The target is ECF RNA polymerase sigma-E factor from Cytophagales.

Target sequence: MNFFRSKKYNSLTELVQACQQQDTRAQTMLYERYKNKLTGVCLRYARTKAEAEDIFQESFVKVFRYINEVKDPESIDSWVKAVVIRTAINYYNRTTKQQELNSSLEMHTYDWENDDYVRIIDQLNIEILLKVINQLPDGYRMILNMHLIDGYTHTEIAGILSIADSTSRSQYLRGRNLLLIKLQELGITQNEIF

Starting nanobody, numbered sequentially along its chain: QVQLVESGGGMVQPGGSLRLSCAASGFSIYSYFMSWVRRAPGKGPEWVSTIDIVEGWTNYADSVKGRFTISRDNAKNTLYLQMNSLKPEDTALYYCAAIGGAGIKHHWGQGTQVTVSS

Structure prediction before any mutation:
Amino acid sequence: MNFFRSKKYNSLTELVQACQQQDTRAQTMLYERYKNKLTGVCLRYARTKAEAEDIFQESFVKVFRYINEVKDPESIDSWVKAVVIRTAINYYNRTTKQQELNSSLEMHTYDWENDDYVRIIDQLNIEILLKVINQLPDGYRMILNMHLIDGYTHTEIAGILSIADSTSRSQYLRGRNLLLIKLQELGITQNEIF
Amino acid sequence: QVQLVESGGGMVQPGGSLRLSCAASGFSIYSYFMSWVRRAPGKGPEWVSTIDIVEGWTNYADSVKGRFTISRDNAKNTLYLQMNSLKPEDTALYYCAAIGGAGIKHHWGQGTQVTVSS
Repeated sequence: MNFFRSKKYNSLTELVQACQQQDTRAQTMLYERYKNKLTGVCLRYARTKAEAEDIFQESFVKVFRYINEVKDPESIDSWVKAVVIRTAINYYNRTTKQQELNSSLEMHTYDWENDDYVRIIDQLNIEILLKVINQLPDGYRMILNMHLIDGYTHTEIAGILSIADSTSRSQYLRGRNLLLIKLQELGITQNEIF
Repeated sequence: QVQLVESGGGMVQPGGSLRLSCAASGFSIYSYFMSWVRRAPGKGPEWVSTIDIVEGWTNYADSVKGRFTISRDNAKNTLYLQMNSLKPEDTALYYCAAIGGAGIKHHWGQGTQVTVSS
């Protein structure tokens, strides 16, 4: 059985500890563990597939650089996901946010009730929602990803993006209204909701 | 067991200085945005400052820019807030927070009181 020459790890803890010792086979195994799932996280934050791949690669440079700081190897899944999300947000702050600053959407807002918005979002297929969010202007995509999907509060977003709390709130409302308009344009109607 | 323990608060006259510390244990701070948040009497939480440990950038609320400095000591797993030119409006309970994102529990300390009065 020549295929059993590959290194085996009996637990996630052993795999992480081997990565902490810079074992190349352990590093490849850890990378492959996250590739498919966390590239999906990068895709919802990124403007393009190429950008998502760049974010994922940058994330894993950081993962291997800082894995010795992991105190509880059994928490590696959440730790790696946090590094990926932080890398995506920092990528936006470094590159995309500056390009977006002189671009604004003028919106004719629909006066949707908050209850109607929550009800519509709760009934959507998540794949459709993420696709529409991905196609929004960069600032709205970031706020919706951070607040709606990833659960950051507006106070936390203010600190992370260096914007006012009120700016985070207003950009979220504008982004949410644009999201609803785009869903309506895709034919997501009262019949699909009810 | 995850802990954030703030210290260094106290009473100080206007124009004075204080240095707050936040000792983290039981988790890796490198996966978090680390923040100081304050709560003044009768008010909600107000963000003060954030540091990204990995990238090394810092952000400040407009109300504290130029007066407060966030920093860290990697060897001690400790976050600091140097507060200079203190004003009565800075009177609050100051919290250290680790902000992780989706599926990652945020961690908060119990806070340290800062009182600025004559």

The structures here are computed rather than measured, so read every effect on binding as a prediction.

## Design 1: D52F

What does D52F, in the binder's CDR2 loop, do to the starting design? It underperforms badly in silico. D52 forms a salt bridge with target R86 and a hydrogen bond to N90. Phenylalanine's side chain can make neither, which may explain why the variant has no reliable binding pose.

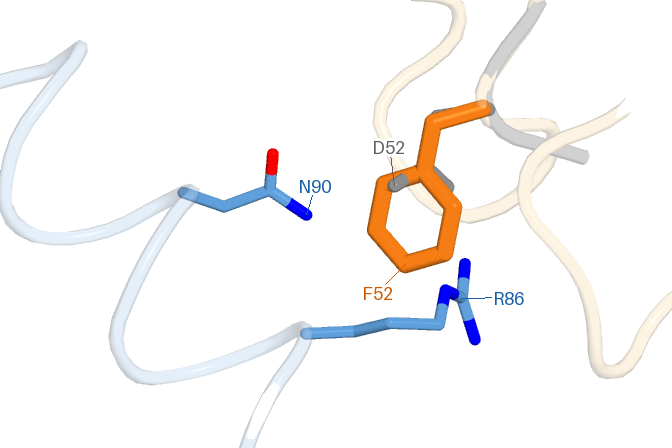
D52F is laid onto the earlier design's pose, with the old side chain gray, the new one orange and target R86 and N90 blue. Throughout, dashed lines are the polar contacts of just the one model drawn; a bond that most other predictions lack is treated as absent in the text.

## Design 2: W57Q

How does W57Q, also in CDR2, fare? This design underperforms the start by a wide margin in silico. W57 hydrogen-bonds to target N90 and rests against N90 and I160, whereas the variant cannot be placed with confidence. Glutamine can still donate a hydrogen bond, so the ring's bulk and shape probably matter.

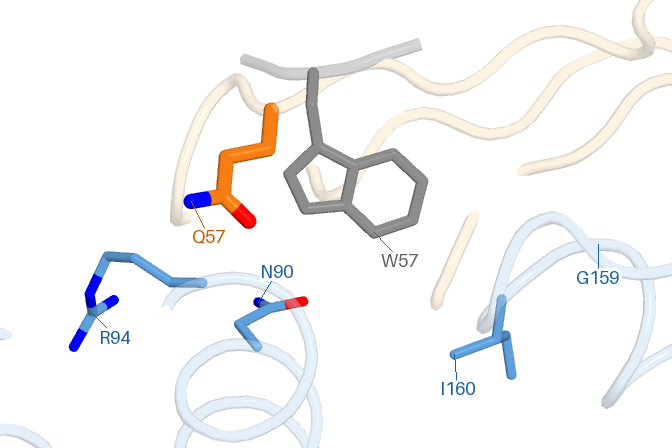
W57Q is shown with target N90, R94, G159 and I160.

## Design 3: Y30L

What happens with Y30L in CDR1? It outperforms the start in silico and becomes the running best. Leucine gives up tyrosine's contact with target Y66 but keeps the packing against E69 and the backbone hydrogen bond to R86.

Binder S31 gains its own backbone bond to target R86, while binder V54 loses contact with target K62 and binder A102 loses its backbone bond to target D150. The smaller side chain may let CDR1 settle more favorably.

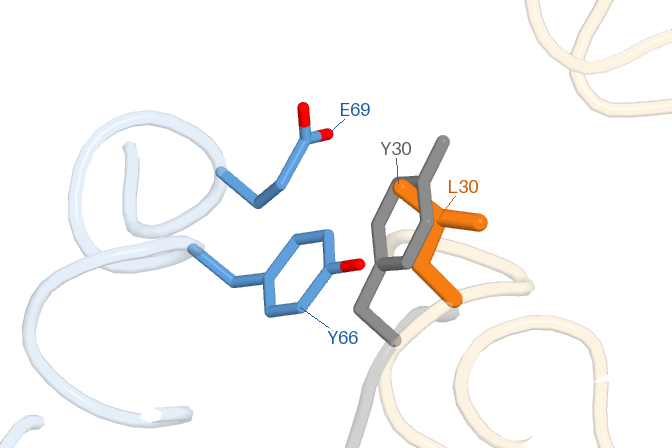
Y30L appears beside target Y66 and E69.

## Design 4: T50L

With Y30L carried forward, what does T50L in CDR2 do? In silico, it underperforms the running best. Threonine touches target G159 and hydrogen-bonds to its backbone; leucine contacts G159 and I160 but lacks that bond. The polar link seems worth more than the added packing, even with binder A102 gaining contacts to target K81 and I85.

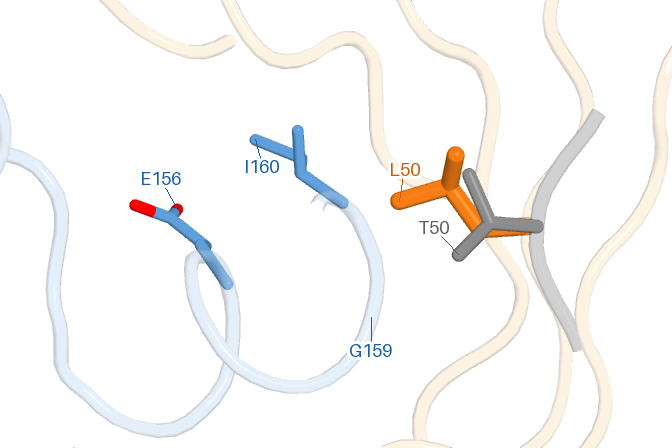
T50L is shown with target E156, G159 and I160.

## Design 5: H106Q

How does H106Q in CDR3 compare? It roughly matches the running best in silico and is not kept. Glutamine preserves histidine's hydrogen bond to target E156 but loses its packing against Y152 and E156, suggesting that this packing adds little.

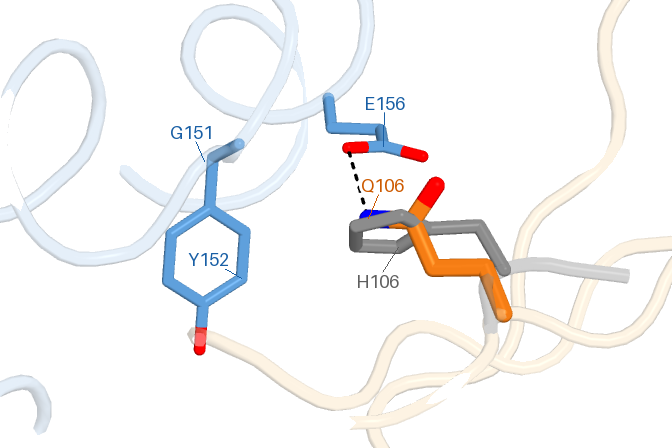
H106Q appears with target G151, Y152 and E156.

## Design 6: F33L

What follows from F33L in CDR1? The design underperforms sharply in silico. F33 lies against target R86, I89 and I160, and with leucine no dependable pose emerges. Although also hydrophobic, leucine probably cannot cover this patch as a broad, flat ring does.

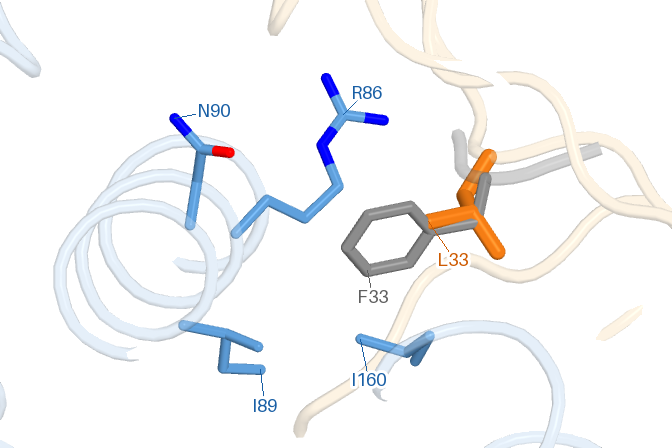
F33L is drawn with target R86, I89, N90 and I160.

## Design 7: W57T

Where does W57T leave the design? It greatly underperforms the running best in silico. Tryptophan hydrogen-bonds to target N90, while the threonine variant's placement is uncertain. Threonine has a hydroxyl to offer, but likely lacks the size and reach needed at this CDR2 position.

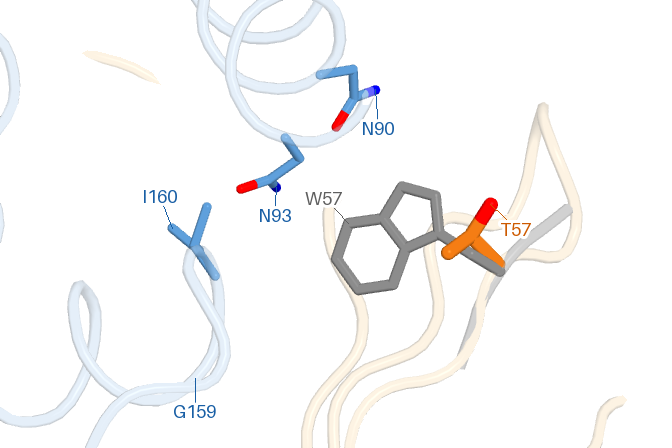
W57T is shown with target N90, N93, G159 and I160.

## Design 8: N59D

What is the effect of N59D in CDR2? In silico, the variant underperforms by a large margin. Asparagine rests against target S162, and aspartate hydrogen-bonds to it instead. Elsewhere some packing is gained, and binder S28 loses its hydrogen bond to target E69. These shifts do not readily explain so large a drop, though the added charge may be costly.

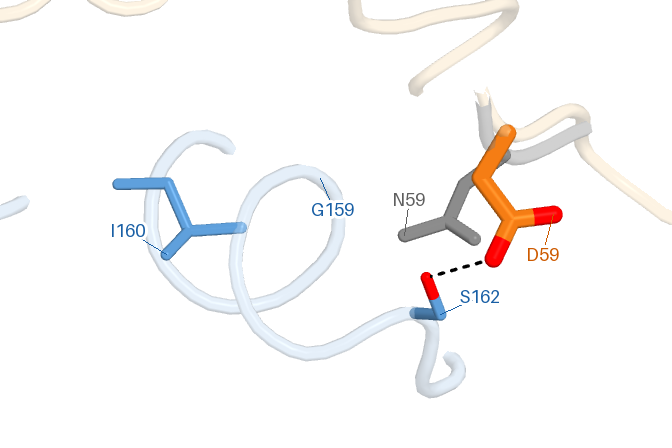
N59D appears beside target G159, I160 and S162.

## Design 9: V54K

How does V54K in CDR2 turn out? It underperforms heavily in silico. Lysine keeps valine's contact with target Y66 and adds a salt bridge to E69, but also brings its positive charge near R86. That repulsion may outweigh the new bridge. CDR1 contacts shift too: binder L30 leaves target E69, and binder S31 switches its hydrogen bond from target W79 to E69.

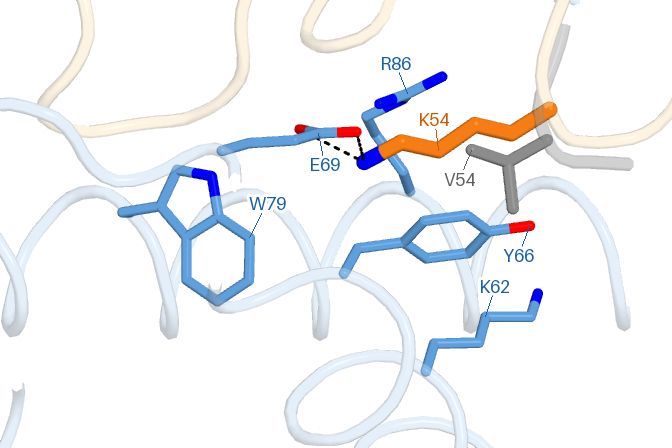
V54K is drawn with target K62, Y66, E69, W79 and R86.

## Design 10: S31D

What about S31D in CDR1? This change severely underperforms in silico. Serine hydrogen-bonds to target W79 and, through its backbone, to R86, but the aspartate variant finds no convincing pose. A larger, negative side chain may fit poorly so near target W79 and the acidic E69.

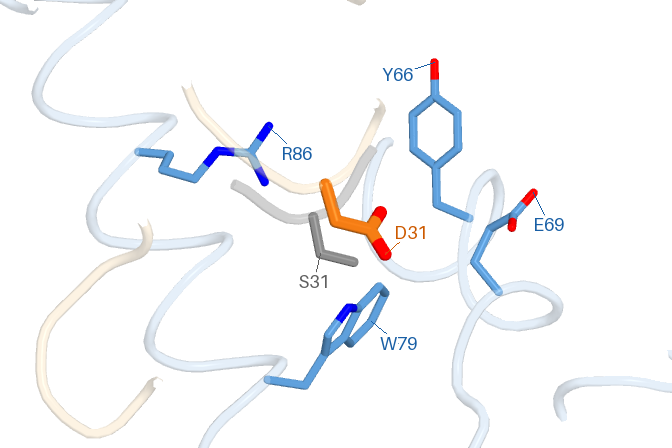
S31D is shown with target Y66, E69, W79 and R86.

## Design 11: V54S

What does V54S bring to CDR2? Against the running best, it underperforms markedly in silico. Serine still touches target Y66 and adds a hydrogen bond to R86, so the contacts alone do not explain the result. Taken with V54K, it suggests that this site prefers a nonpolar side chain.

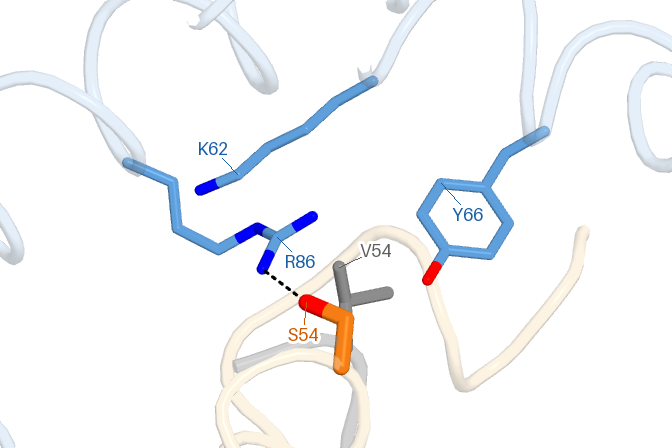
V54S appears with target K62, Y66 and R86.

## Design 12: E55N

How does the design respond to E55N in CDR2? It underperforms steeply in silico. Glutamate sits near the like-charged target E58 but forms salt bridges with K62 and R94. Asparagine removes the repulsion and hydrogen-bonds to target K62 and the R86 backbone, yet gives up the bridges. Attraction to those basic residues appears to matter more, although contacts elsewhere also shift.

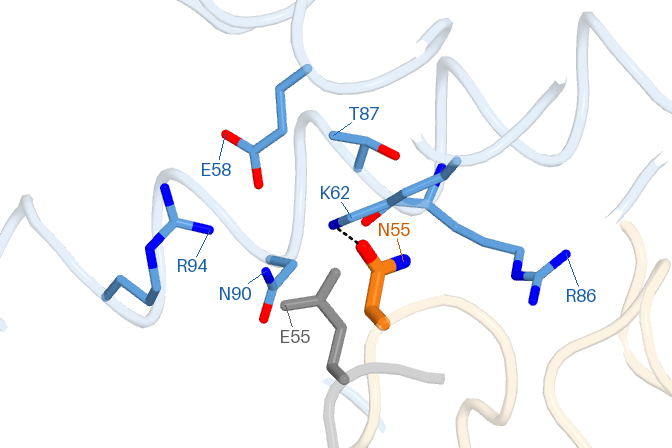
E55N is drawn with target E58, K62, R86, T87, N90 and R94.

## Design 13: D52Y

What comes of D52Y in CDR2? In silico it underperforms drastically. No trustworthy pose replaces the one in which aspartate pairs with target R86 and hydrogen-bonds to N90. Tyrosine, like phenylalanine, is bulky and uncharged, and its hydroxyl apparently cannot stand in for a compact carboxylate.

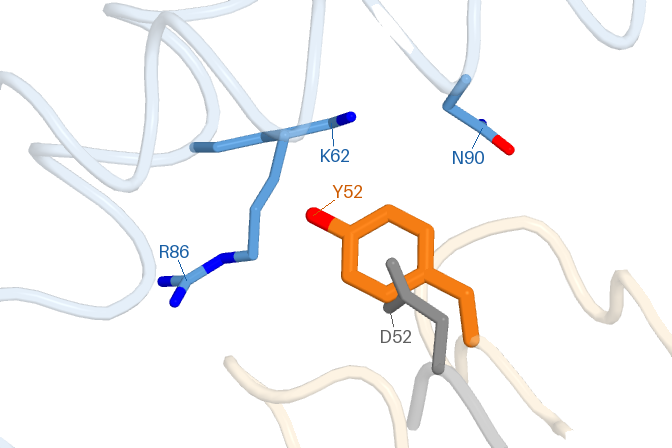
D52Y is shown with target K62, R86 and N90.

## Design 14: G100D

How does G100D in CDR3 fare? The design outperforms the running best in silico and takes its place, now carrying Y30L+G100D. Glycine's backbone hydrogen bond to target Y152 disappears, and aspartate only grazes A82, so its own contacts hardly account for the gain.

The benefit may be indirect. Binder N59 gains a hydrogen bond to the backbone of target I160, and binder A102 settles against target K81 and A82, perhaps because replacing flexible glycine reshapes the loop.

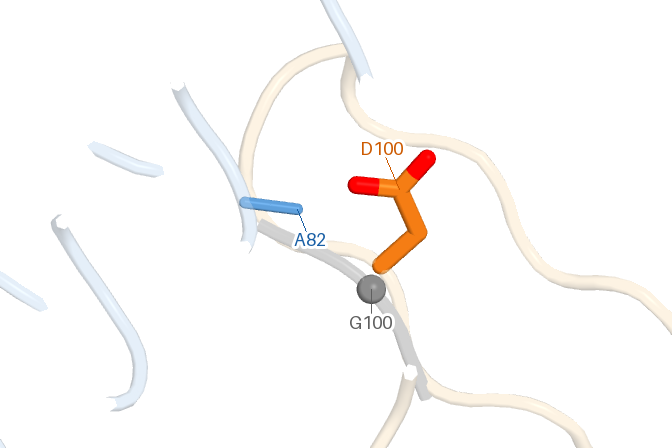
G100D appears beside target A82.

## Design 15: S28D

What does S28D in CDR1 do on top of Y30L+G100D? It underperforms by a long way in silico. Serine touches and hydrogen-bonds to target E69, whereas aspartate bonds to the K71 backbone, possibly turned away by E69's negative charge. Binder S31 also loses its bond to target W79, and binder I99 its contact with target I160.

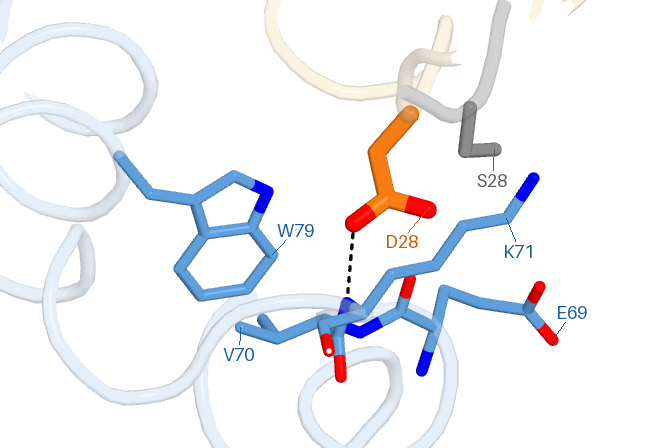
S28D is drawn with target E69, V70, K71 and W79.

## Design 16: W57E

How does W57E in CDR2 compare? The variant strongly underperforms the running best in silico. Tryptophan bonds to target N90 and lies against I160; with glutamate, the binding pose is unresolved. As with glutamine and threonine, losing the large ring is the likely cause.

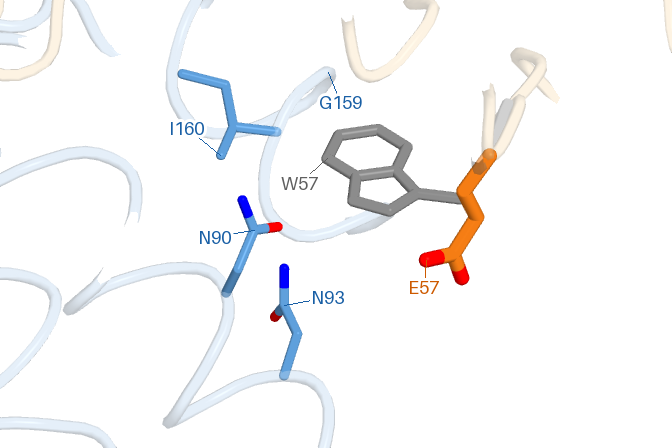
W57E is laid onto the earlier design's pose, with target N90, N93, G159 and I160.

## What this target wants

The best design overall is Y30L+G100D, which far outperforms the start in silico and has a confidently predicted interface.

Final sequence: QVQLVESGGGMVQPGGSLRLSCAASGFSILSYFMSWVRRAPGKGPEWVSTIDIVEGWTNYADSVKGRFTISRDNAKNTLYLQMNSLKPEDTALYYCAAIDGAGIKHHWGQGTQVTVSS

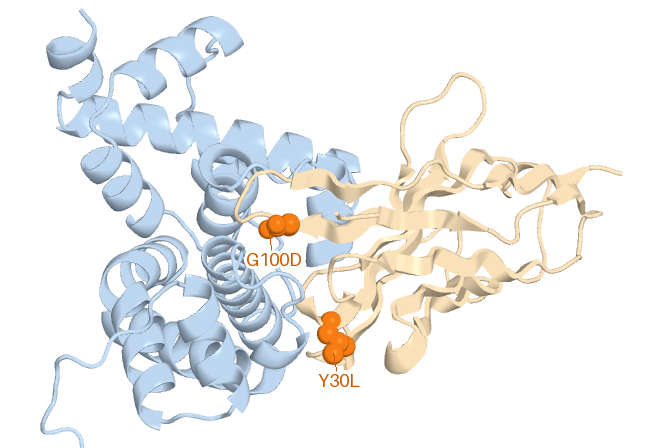
The final complex shows the target in pale blue and the binder in pale orange, with the Y30L and G100D side chains as orange spheres.

The predictions favor a binder built around target R86, N90 and I160. That means a compact acid at binder position 52 to pair with target R86, an aromatic ring at 33 to cover target R86, I89 and I160, and tryptophan at 57 to reach target N90 and I160. Glutamate is favored at binder position 55 for target K62 and R94, and nonpolar valine at 54 for target Y66.

Around this core, the models prefer small, neutral, polar side chains at binder positions 28, 31, 50 and 59, along with leucine at 30 and aspartate at 100, whose benefits may be indirect. At binder position 106, either histidine or glutamine supplies the hydrogen bond to target E156.

The predictions argue against shrinking the binder's rings at 33 and 57, placing an aromatic at 52, neutralizing 55, or putting leucine at 50, lysine or serine at 54, or aspartate at 28, 31 or 59. A new hydrogen bond or salt bridge does not by itself improve predicted binding, so weigh it against what the change removes.